Biochemist: The target is a RelE/StbE family addiction module toxin from Desulfuromonadia: MRVEWTTGAQRNLDSIERYIARDNPTAAAKTVLKIVKRTFSQLSTQPSSGKPGRIDGTRELIFTEFPYIVIYTVRQDAVFILRVFHTSQCLENLPEQ

The starting nanobody, numbered sequentially like the target, is: QVQLQESGGGLVQAGGSLRLSCKASGILSNILFLTWYRQAPGKERELVALITRRGYTLTVDSVKGRFTISRDNVQNTVYLEMNNLKPEDTAVYYCNALKFRGQEEYWGQGTQVTVSS

Here is the predicted structure of the unmutated complex.
């Protein structure tokens, strides 16, 4: 199944990258690579493996090995990644698009 | 839809330097990573260095301090500057692009680097 990253999710990855890179540019690259590869490996084969999300129509993929949550939806034959957040962040709103 | 063409490989003495180039063409939007891999005879292909959309880099420990990845966005070219080369760096070097859309990977044909002792 295709995995598509929305503009909002891409901005989330950019923000994560910038935040980590202030102290460790190599770790920033490594973290973004890990998020992207792990999200693809899980959701391309098991799109329903995330739990029902806090917001209607979404699902949440939570990884045991690193502190990020991926918020996604499944539409037709593709997974759409909506947001990526650090587990310590409080989710107030998802983007409408 | 992305074409990658490597150049700059060749034969070099141990301790020498080479700069590899990878020219990208086609539909270049939404490229997440540009990466150098290498494959030595009888071994699996391995990541060497990666550069993100924002320009942050990752190099593997075996080449840290010797290899540097960089990018020229005007020419759509990625470079691998290789210094203090060792015989164990002998491999075919491949350029790779990973796109956000479908997480599709695109590969170049490879360029041979041979380091003589």
């Amino acid at each position: 199944m295709r995995v598509e990253w929305t503009t909002g999710a891409q901005r989330n990855l950019d923000s994560i990258e910038r935040y980590i890179a202030r102290d460790n540019p190599t770790a920033a690259a490594k973290t973004v690579l890990k998020i992207v590869k792990r999200t693809f490996s899980q959701l391309s084969t098991q799109p329903s493996s995330g739990k029902p999300g806090r917001i209607d129509g979404t699902r949440e993929l939570i990884f045991t090995e690193f502190p990020y949550i991926v918020i996604y939806t499944v539409r037709q034959d593709a997974v759409f990644i909506l947001r990526v957040f650090h587990t310590s962040q409080c989710l107030e709103n998802l983007p409408e698009q | 839809q992305v074409q990658l063409q490597e150049s700059g490989g060749g034969l070099v003495q141990a301790g020498g330097s080479l700069r590899l180039s990878c020219k990208a063409s086609g539909i270049l939007s939404n490229i997440l990573f540009l990466t150098w891999y290498r494959q030595a005879p009888g071994k699996e292909r391995e990541l060497v260095a990666l550069i993100t959309r924002r320009g942050y880099t990752l190099t593997v420990d075996s080449v840290k301090g010797r290899f540097t990845i960089s990018r020229d966005n005007v020419q759509n070219t990625v470079y691998l500057e290789m210094n203090n080369l060792k015989p164990e760096d002998t491999a075919v070097y491949y350029c790779n692009a990973l796109k956000f859309r479908g997480q599709e990977e695109y590969w170049g044909q490879g360029t041979q680097v041979t380091v003589s002792s």

Structural biologist: All structures and binding effects here are computed predictions, not measurements.

Biochemist: Does the nanobody's Y56H variant bind less well than the starting design?

Structural biologist: No, it is predicted to bind far better, and becomes the template for further swaps. In CDR2, His56 keeps tyrosine's packing against the target's Glu17, Ala21 and Pro25 and adds a hydrogen bond to Glu17. Its compact ring probably places a donor where that carboxylate can use it.

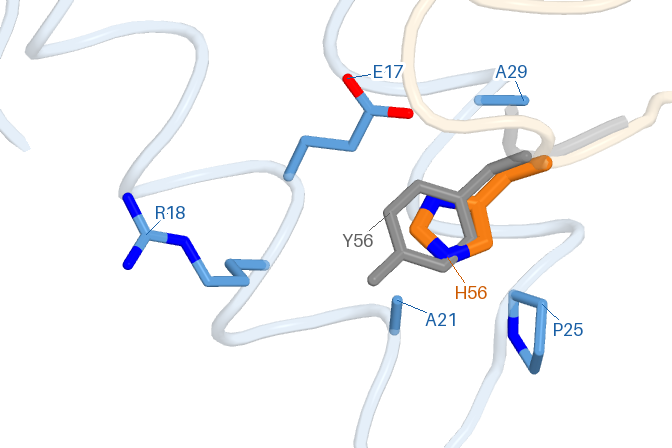
Y56H, with the old side chain gray, the new one orange, and target residues including Glu17, Ala21 and Pro25 blue. Each close-up shows one of several predicted models, with close polar atoms joined by dashes; a bond that most other predictions lack is treated as absent in the text.

Biochemist: Tell me if L58F compromises binding.

Structural biologist: Yes, predicted binding is compromised, so the template stays. Leu58 in CDR2 rests on the target's Lys30, and the larger phenylalanine reaches Thr26 too. That added contact doesn't explain the loss.

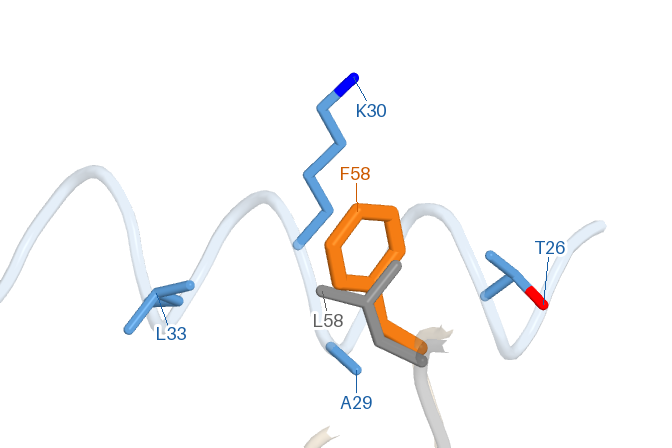
L58F beside the target's Thr26 and Lys30.

Biochemist: Do F33V, H56K and R101Y together push affinity up or down?

Structural biologist: Far down, by prediction, and none is kept. In the template, Phe33 in CDR1 covers the target's Val32, Leu33 and Val36, His56 bonds to target Glu17, and Arg101 in CDR3 grazes target Glu4. The variant can't be placed reliably, so its contacts are unknown and no single swap takes the blame.

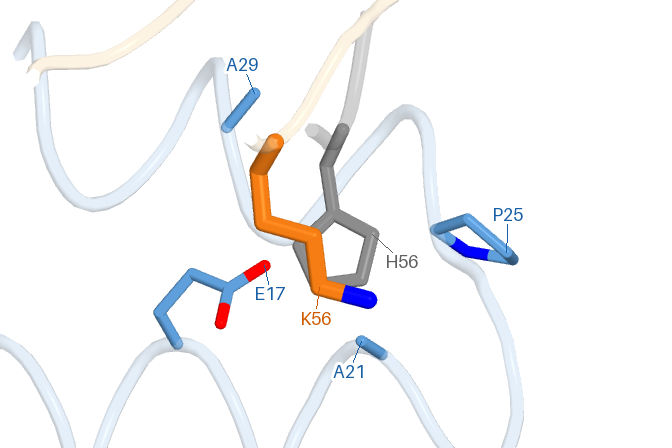
H56K with the target's Glu17, Ala21 and Pro25.

Biochemist: Does G102R tend to improve or spoil binding?

Structural biologist: It improves modelled binding and joins the template. Gly102 in CDR3 offers the target's Glu4 a backbone hydrogen bond. Arginine instead forms a salt bridge with Glu4 and packs against it and target Arg2, apparently outweighing the nearby like charge. The binder's Arg101 also gains a backbone bond with target Trp5, while its Arg54 takes over from Arg53 in pairing with target Asp14.

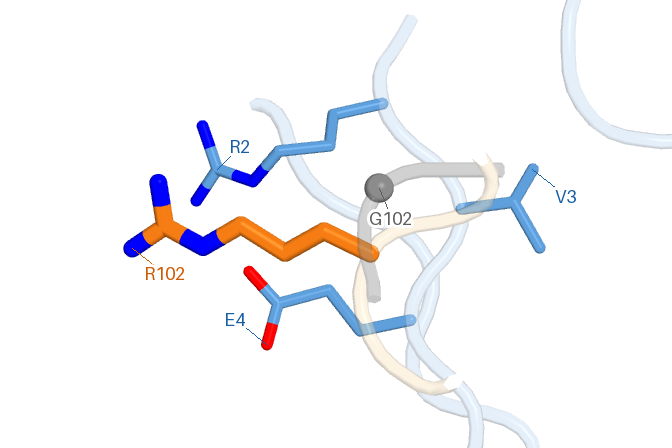
G102R alongside the target's Arg2, Val3 and Glu4.

Biochemist: Does binding get worse or better with L98W?

Structural biologist: Worse, the prediction says, so leucine stays. Leu98 in CDR3 only brushes the target's Val36, whereas tryptophan lies against Val36, Lys37 and Phe40. The bulky ring may fit awkwardly despite touching more of the helix.

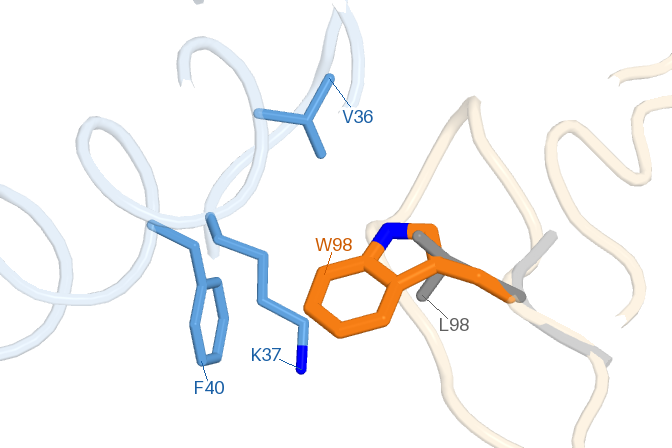
L98W near the target's Val36, Lys37 and Phe40.

Biochemist: Would you keep Q103W or drop it?

Structural biologist: Either way; computed binding hardly shifts, and the template is unchanged. Gln103 in CDR3 pairs backbones with the target's Val3, hydrogen-bonds to its Trp5 and touches its Phe40. Tryptophan trades those bonds for packing on target Val36, Lys37 and Phe40. Elsewhere, binder Arg101 gains a salt bridge to target Glu4, and binder Leu58 leaves target Lys30. The gains and losses seem to cancel.

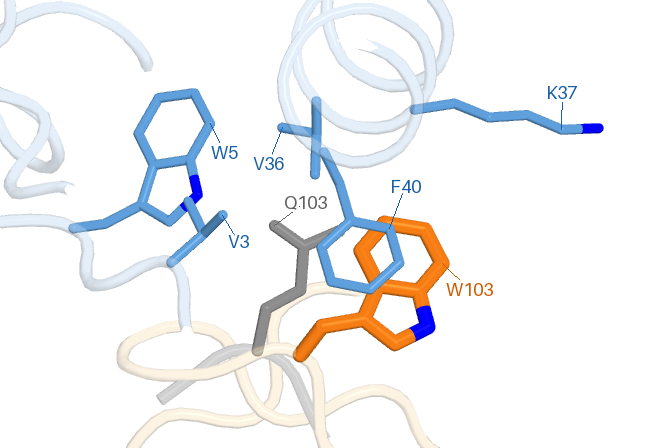
Q103W among the target's Val3, Trp5, Val36, Lys37 and Phe40.

Biochemist: Does the variant with R54L, L58F and R101G bind less well than the template?

Structural biologist: No, it is expected to bind better, and all three carry forward. In CDR2, Leu54 keeps arginine's packing against the target's Asp14, Glu17 and Arg18 without putting a positive charge beside Arg18. The salt bridge to Asp14 passes back to binder Arg53, though binder Arg102 loses its bridge to target Glu4. Phe58 still meets target Lys30, and Gly101 retains the backbone bond with target Trp5. Relief of repulsion is plausible, but this round doesn't isolate it.

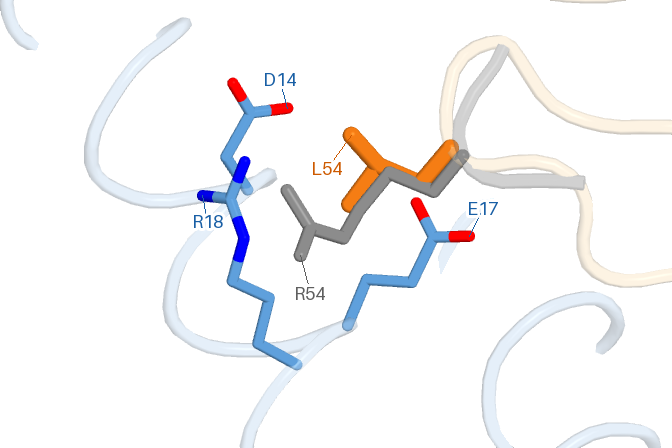
R54L facing the target's Asp14, Glu17 and Arg18.

Biochemist: Tell me if combining R53E, T57Q and G101D compromises binding.

Structural biologist: Yes, severely in the prediction, so all are dropped. The template's Arg53 pairs with target Asp14, its Thr57 in CDR2 skims target Pro25, Thr26 and Ala29, and its Gly101 bonds to target Trp5. No dependable arrangement emerges for the variant. Glutamate could repel Asp14, but the swaps' effects can't be separated.

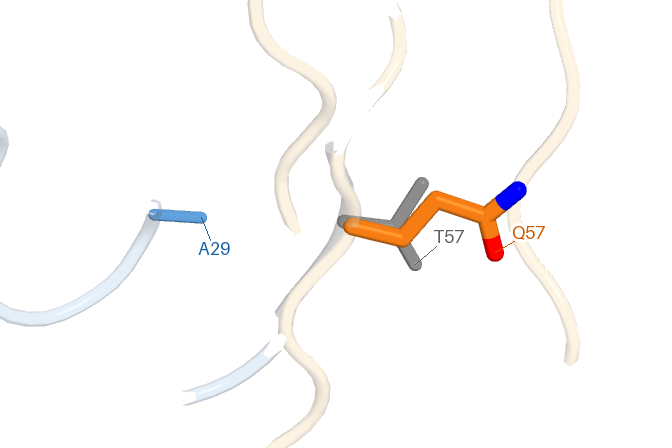
T57Q next to the target's Ala29.

Biochemist: Does T52R push affinity up or down?

Structural biologist: Sharply down in the model, so threonine remains. Thr52 in CDR2 hydrogen-bonds to the target's Glu17 and nestles against Glu17 and Ala29. Arginine replaces that bond with salt bridges to target Asp14 and Glu17 and extends to Val32. I infer that a small, well-placed hydroxyl suits this spot better than a long charged chain.

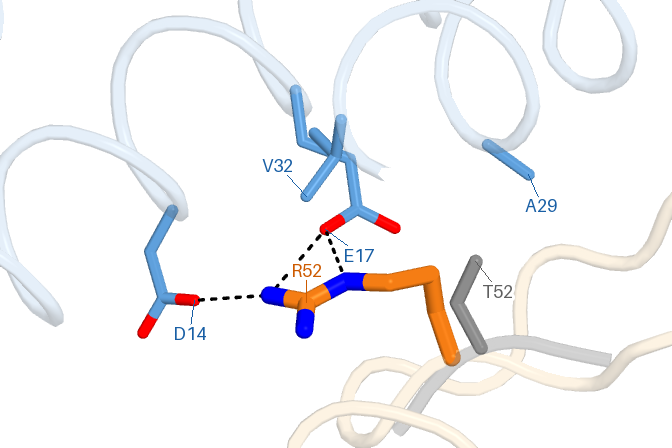
T52R with the target's Asp14, Glu17, Ala29 and Val32.

Biochemist: Does F100Y improve or spoil binding?

Structural biologist: It spoils predicted binding, and the template stands. Phe100 in CDR3 sits against the target's Trp5, Gln10 and Leu13; tyrosine holds only Gln10. On this template, the added hydroxyl may shift the ring off its hydrophobic partners.

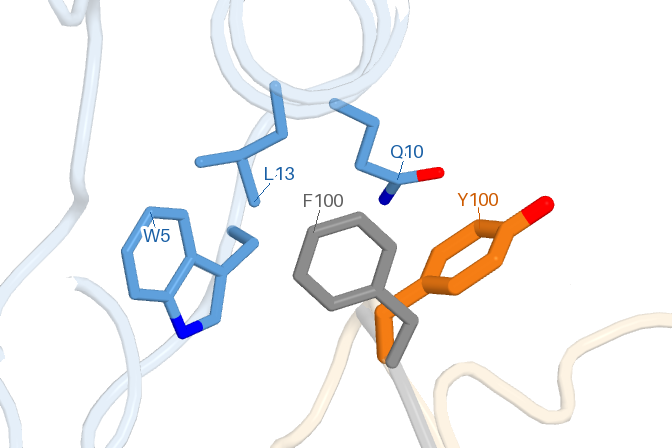
F100Y beside the target's Trp5, Gln10 and Leu13.

Biochemist: Is binding worse or better with L34M?

Structural biologist: Most likely neither, going by the prediction, and it isn't adopted. Neither leucine nor methionine at this CDR1 position makes lasting contact with the target, which fits a neutral exchange of similar hydrophobic side chains.

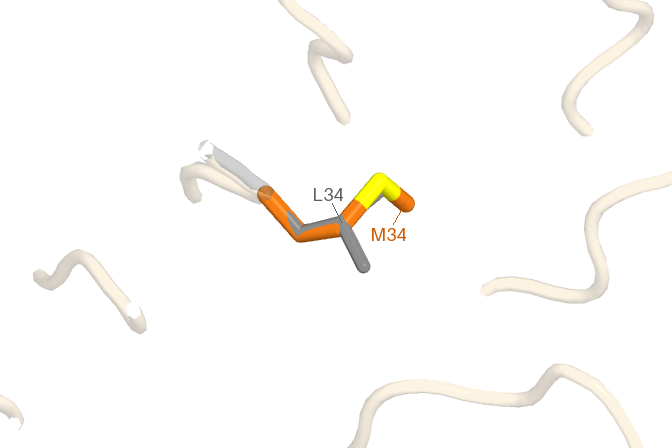
L34M, with no target residue near enough to draw.

Biochemist: Would you keep F58Y or drop it?

Structural biologist: Either would do; expected binding is about the same, so Phe58 stays. Both rings lean on the target's Lys30, and tyrosine also touches Thr26. Its hydroxyl seems tolerated but finds no hydrogen bond on the target.

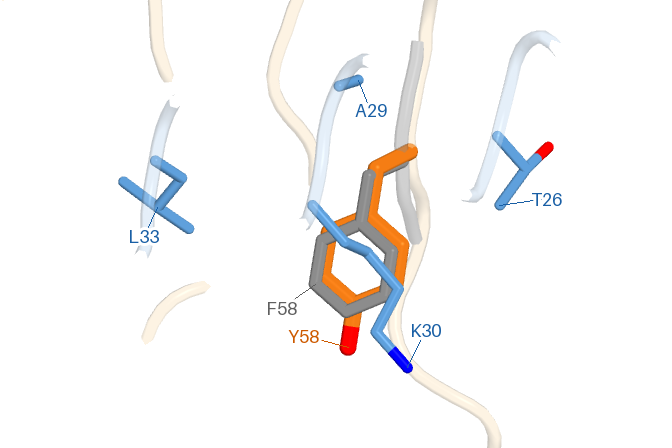
F58Y near the target's Thr26 and Lys30.

Biochemist: Does the L98P variant bind less well than the template?

Structural biologist: Yes, less well as modelled, and it is discarded. Leu98 now rests on the target's Val36, a contact proline loses. Binder Phe100 also leaves target Trp5, although the binder's Leu32, Leu50 and Phe58 pick up contacts. Proline's constrained backbone may distort CDR3. With tryptophan also unfavorable, leucine looks a good fit here.

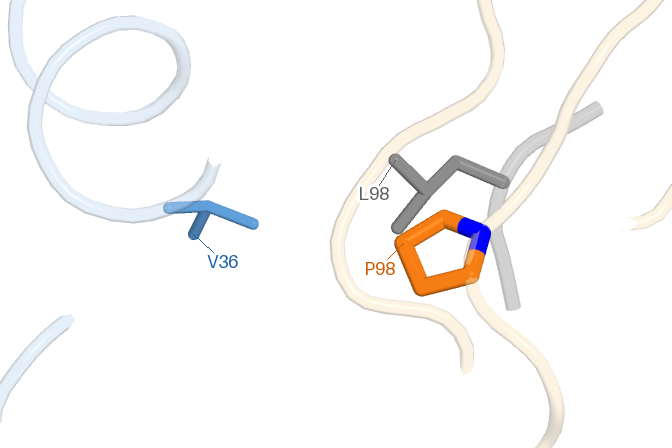
L98P next to the target's Val36.

Biochemist: Tell me if F33I, T57S and R102S together compromise binding.

Structural biologist: Yes, computed binding weakens, so none carries forward. Ile33 keeps the target's Val32 and Leu33 but misses Val36, which phenylalanine reaches. Ser57, like threonine, hardly meets the target. Ser102 gives up arginine's packing on target Arg2 and Glu4, and binder Gln103 loses its backbone bond with target Val3. These losses may outweigh the packing gained elsewhere.

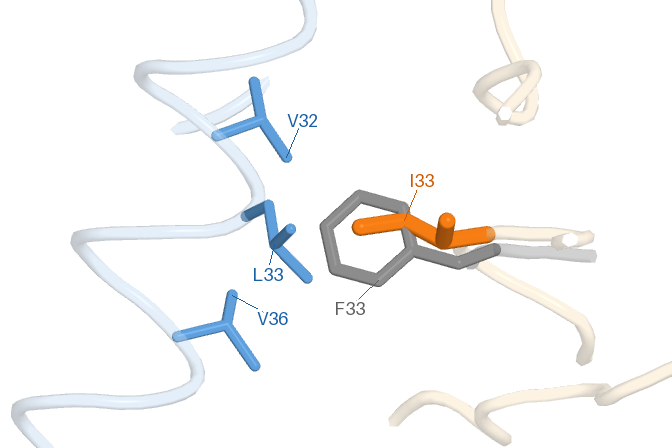
F33I facing the target's Val32, Leu33 and Val36.

Biochemist: Which way do F33L, F100S and G101L push affinity?

Structural biologist: Down, by prediction, leaving the template as it is. Leu33 preserves contact with the target's Val32, Leu33 and Val36, and Leu101 keeps the backbone bond with target Trp5. Ser100, however, only grazes target Trp5 and Gln10 and loses Leu13. The missing ring there is my main suspect, though it isn't tested alone.

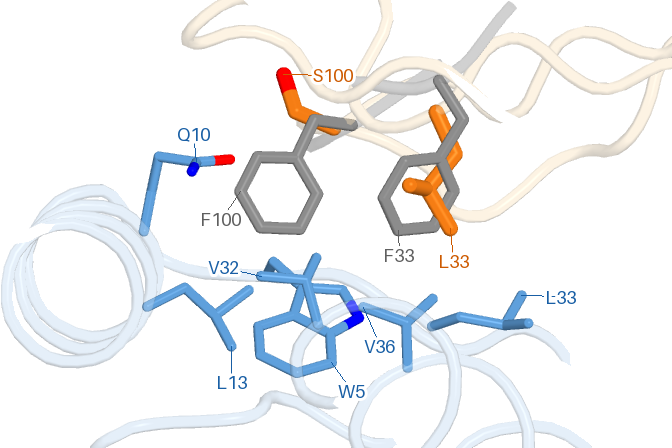
F33L and F100S with the target's Trp5, Gln10, Leu13, Val32, Leu33 and Val36.

Biochemist: Does T52I tend to improve or spoil binding?

Structural biologist: It spoils modelled binding badly, so Thr52 stays. Isoleucine still touches the target's Glu17 and Ala29 and adds Val32, but cannot make threonine's hydrogen bond to Glu17. As with arginine, more bulk and no hydroxyl appears to be a costly combination.

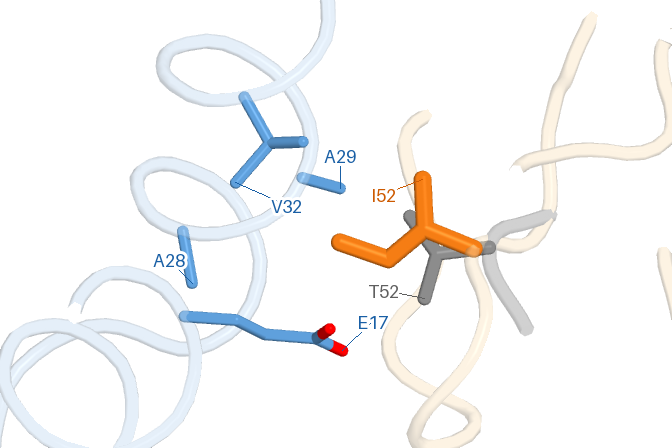
T52I among the target's Glu17, Ala29 and Val32.

Biochemist: Does binding get worse or better with L32R, F100Y and R102H?

Structural biologist: Neither, the prediction suggests, and the template holds. In CDR1, Leu32 touches the target's Val36, whereas arginine forms salt bridges with Asp14 and Glu17. His102 hydrogen-bonds to target Glu4 and sheds the contact with positively charged Arg2. Tyr100 here retains target Trp5, Gln10 and Leu13, so its fit seems to depend on the surrounding residues. The new polar contacts bring no clear net gain.

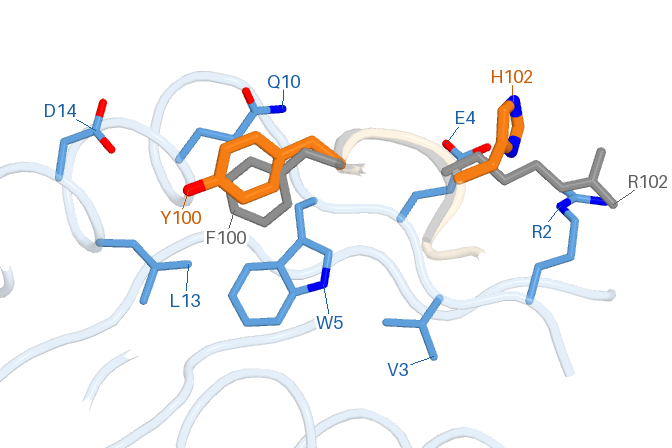
F100Y and R102H near the target's Arg2, Glu4, Trp5, Gln10 and Leu13.

Biochemist: Would you keep or drop the combination of L32N, F100Y and Q103Y?

Structural biologist: Keep it; predicted binding improves, making this the template. Asn32 has no stable target contact, while Tyr100 reaches leucine's former partner, target Val36, as well as Trp5, Gln10 and Leu13. Tyr103 exchanges glutamine's bonds to target Val3 and Trp5 for packing against Val36 and Phe40. Binder Arg102 moves clear of target Arg2, and CDR2 gains contacts with target Thr26 and Ala29, including a backbone hydrogen bond from its Thr57. The rings may cover the hydrophobic surface better, but the credit belongs to the set.

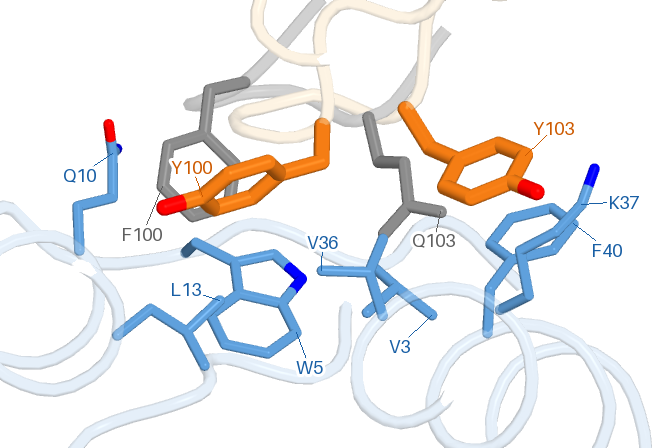
Q103Y and F100Y with the target's Trp5, Gln10, Leu13, Val36 and Phe40.

Biochemist: Does the variant with L54R, F58L and Y103F bind less well than that template?

Structural biologist: Yes, far less well by prediction, so it is dropped. Leu58 and Phe103 keep their predecessors' partners. Arg54 pairs with the target's Asp14 but again sits near its Arg18, and binder Arg53 loses its own bridge to Asp14. Binder Arg102 also approaches target Arg2 again. Repulsion may contribute, though no swap is isolated.

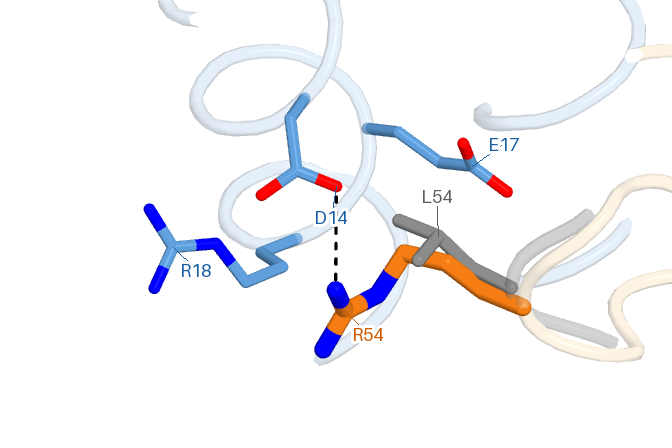
L54R beside the target's Asp14, Glu17 and Arg18.

Biochemist: Which design comes out best overall?

Structural biologist: The one carrying L32N, R54L, Y56H, L58F, F100Y, R101G, G102R and Q103Y. It is predicted to bind far better than the start, with a confidently modelled interface.

Its sequence is: QVQLQESGGGLVQAGGSLRLSCKASGILSNINFLTWYRQAPGKERELVALITRLGHTFTVDSVKGRFTISRDNVQNTVYLEMNNLKPEDTAVYYCNALKYGRYEEYWGQGTQVTVSS

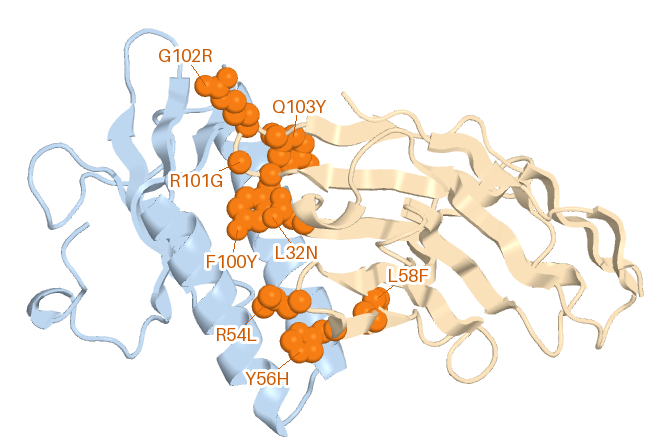
The whole final complex, with the target pale blue, the binder pale orange and side chains that differ from the start as orange spheres.

Biochemist: What does this target want from a binder?

Structural biologist: The predictions favor compact hydrogen-bonding side chains around the target's Glu17, supplied by the binder's Thr52 and His56. They also favor complementary charges: binder Arg53, Arg102 and Glu105 pair with target Asp14, Glu4 and Lys37, respectively. Single swaps give the clearest support for Thr52, His56 and Arg102.

Aromatic rings cover the hydrophobic surface in the favored design. Binder Phe33 lies on target Val32, Leu33 and Val36, binder Tyr100 on target Trp5, Leu13 and Val36, and binder Tyr103 on target Val36 and Phe40. Uncharged Leu54 sits beside target Arg18, and Gly101 pairs backbones with target Trp5, though the evidence for these choices comes from combined swaps.

The predictions argue against arginine or isoleucine at binder position 52 and tryptophan or proline at 98. Less directly, they discourage shrinking 33 or 100, an acid at 53, and a positive charge at 54. Extra contacts alone are no assurance of better predicted binding.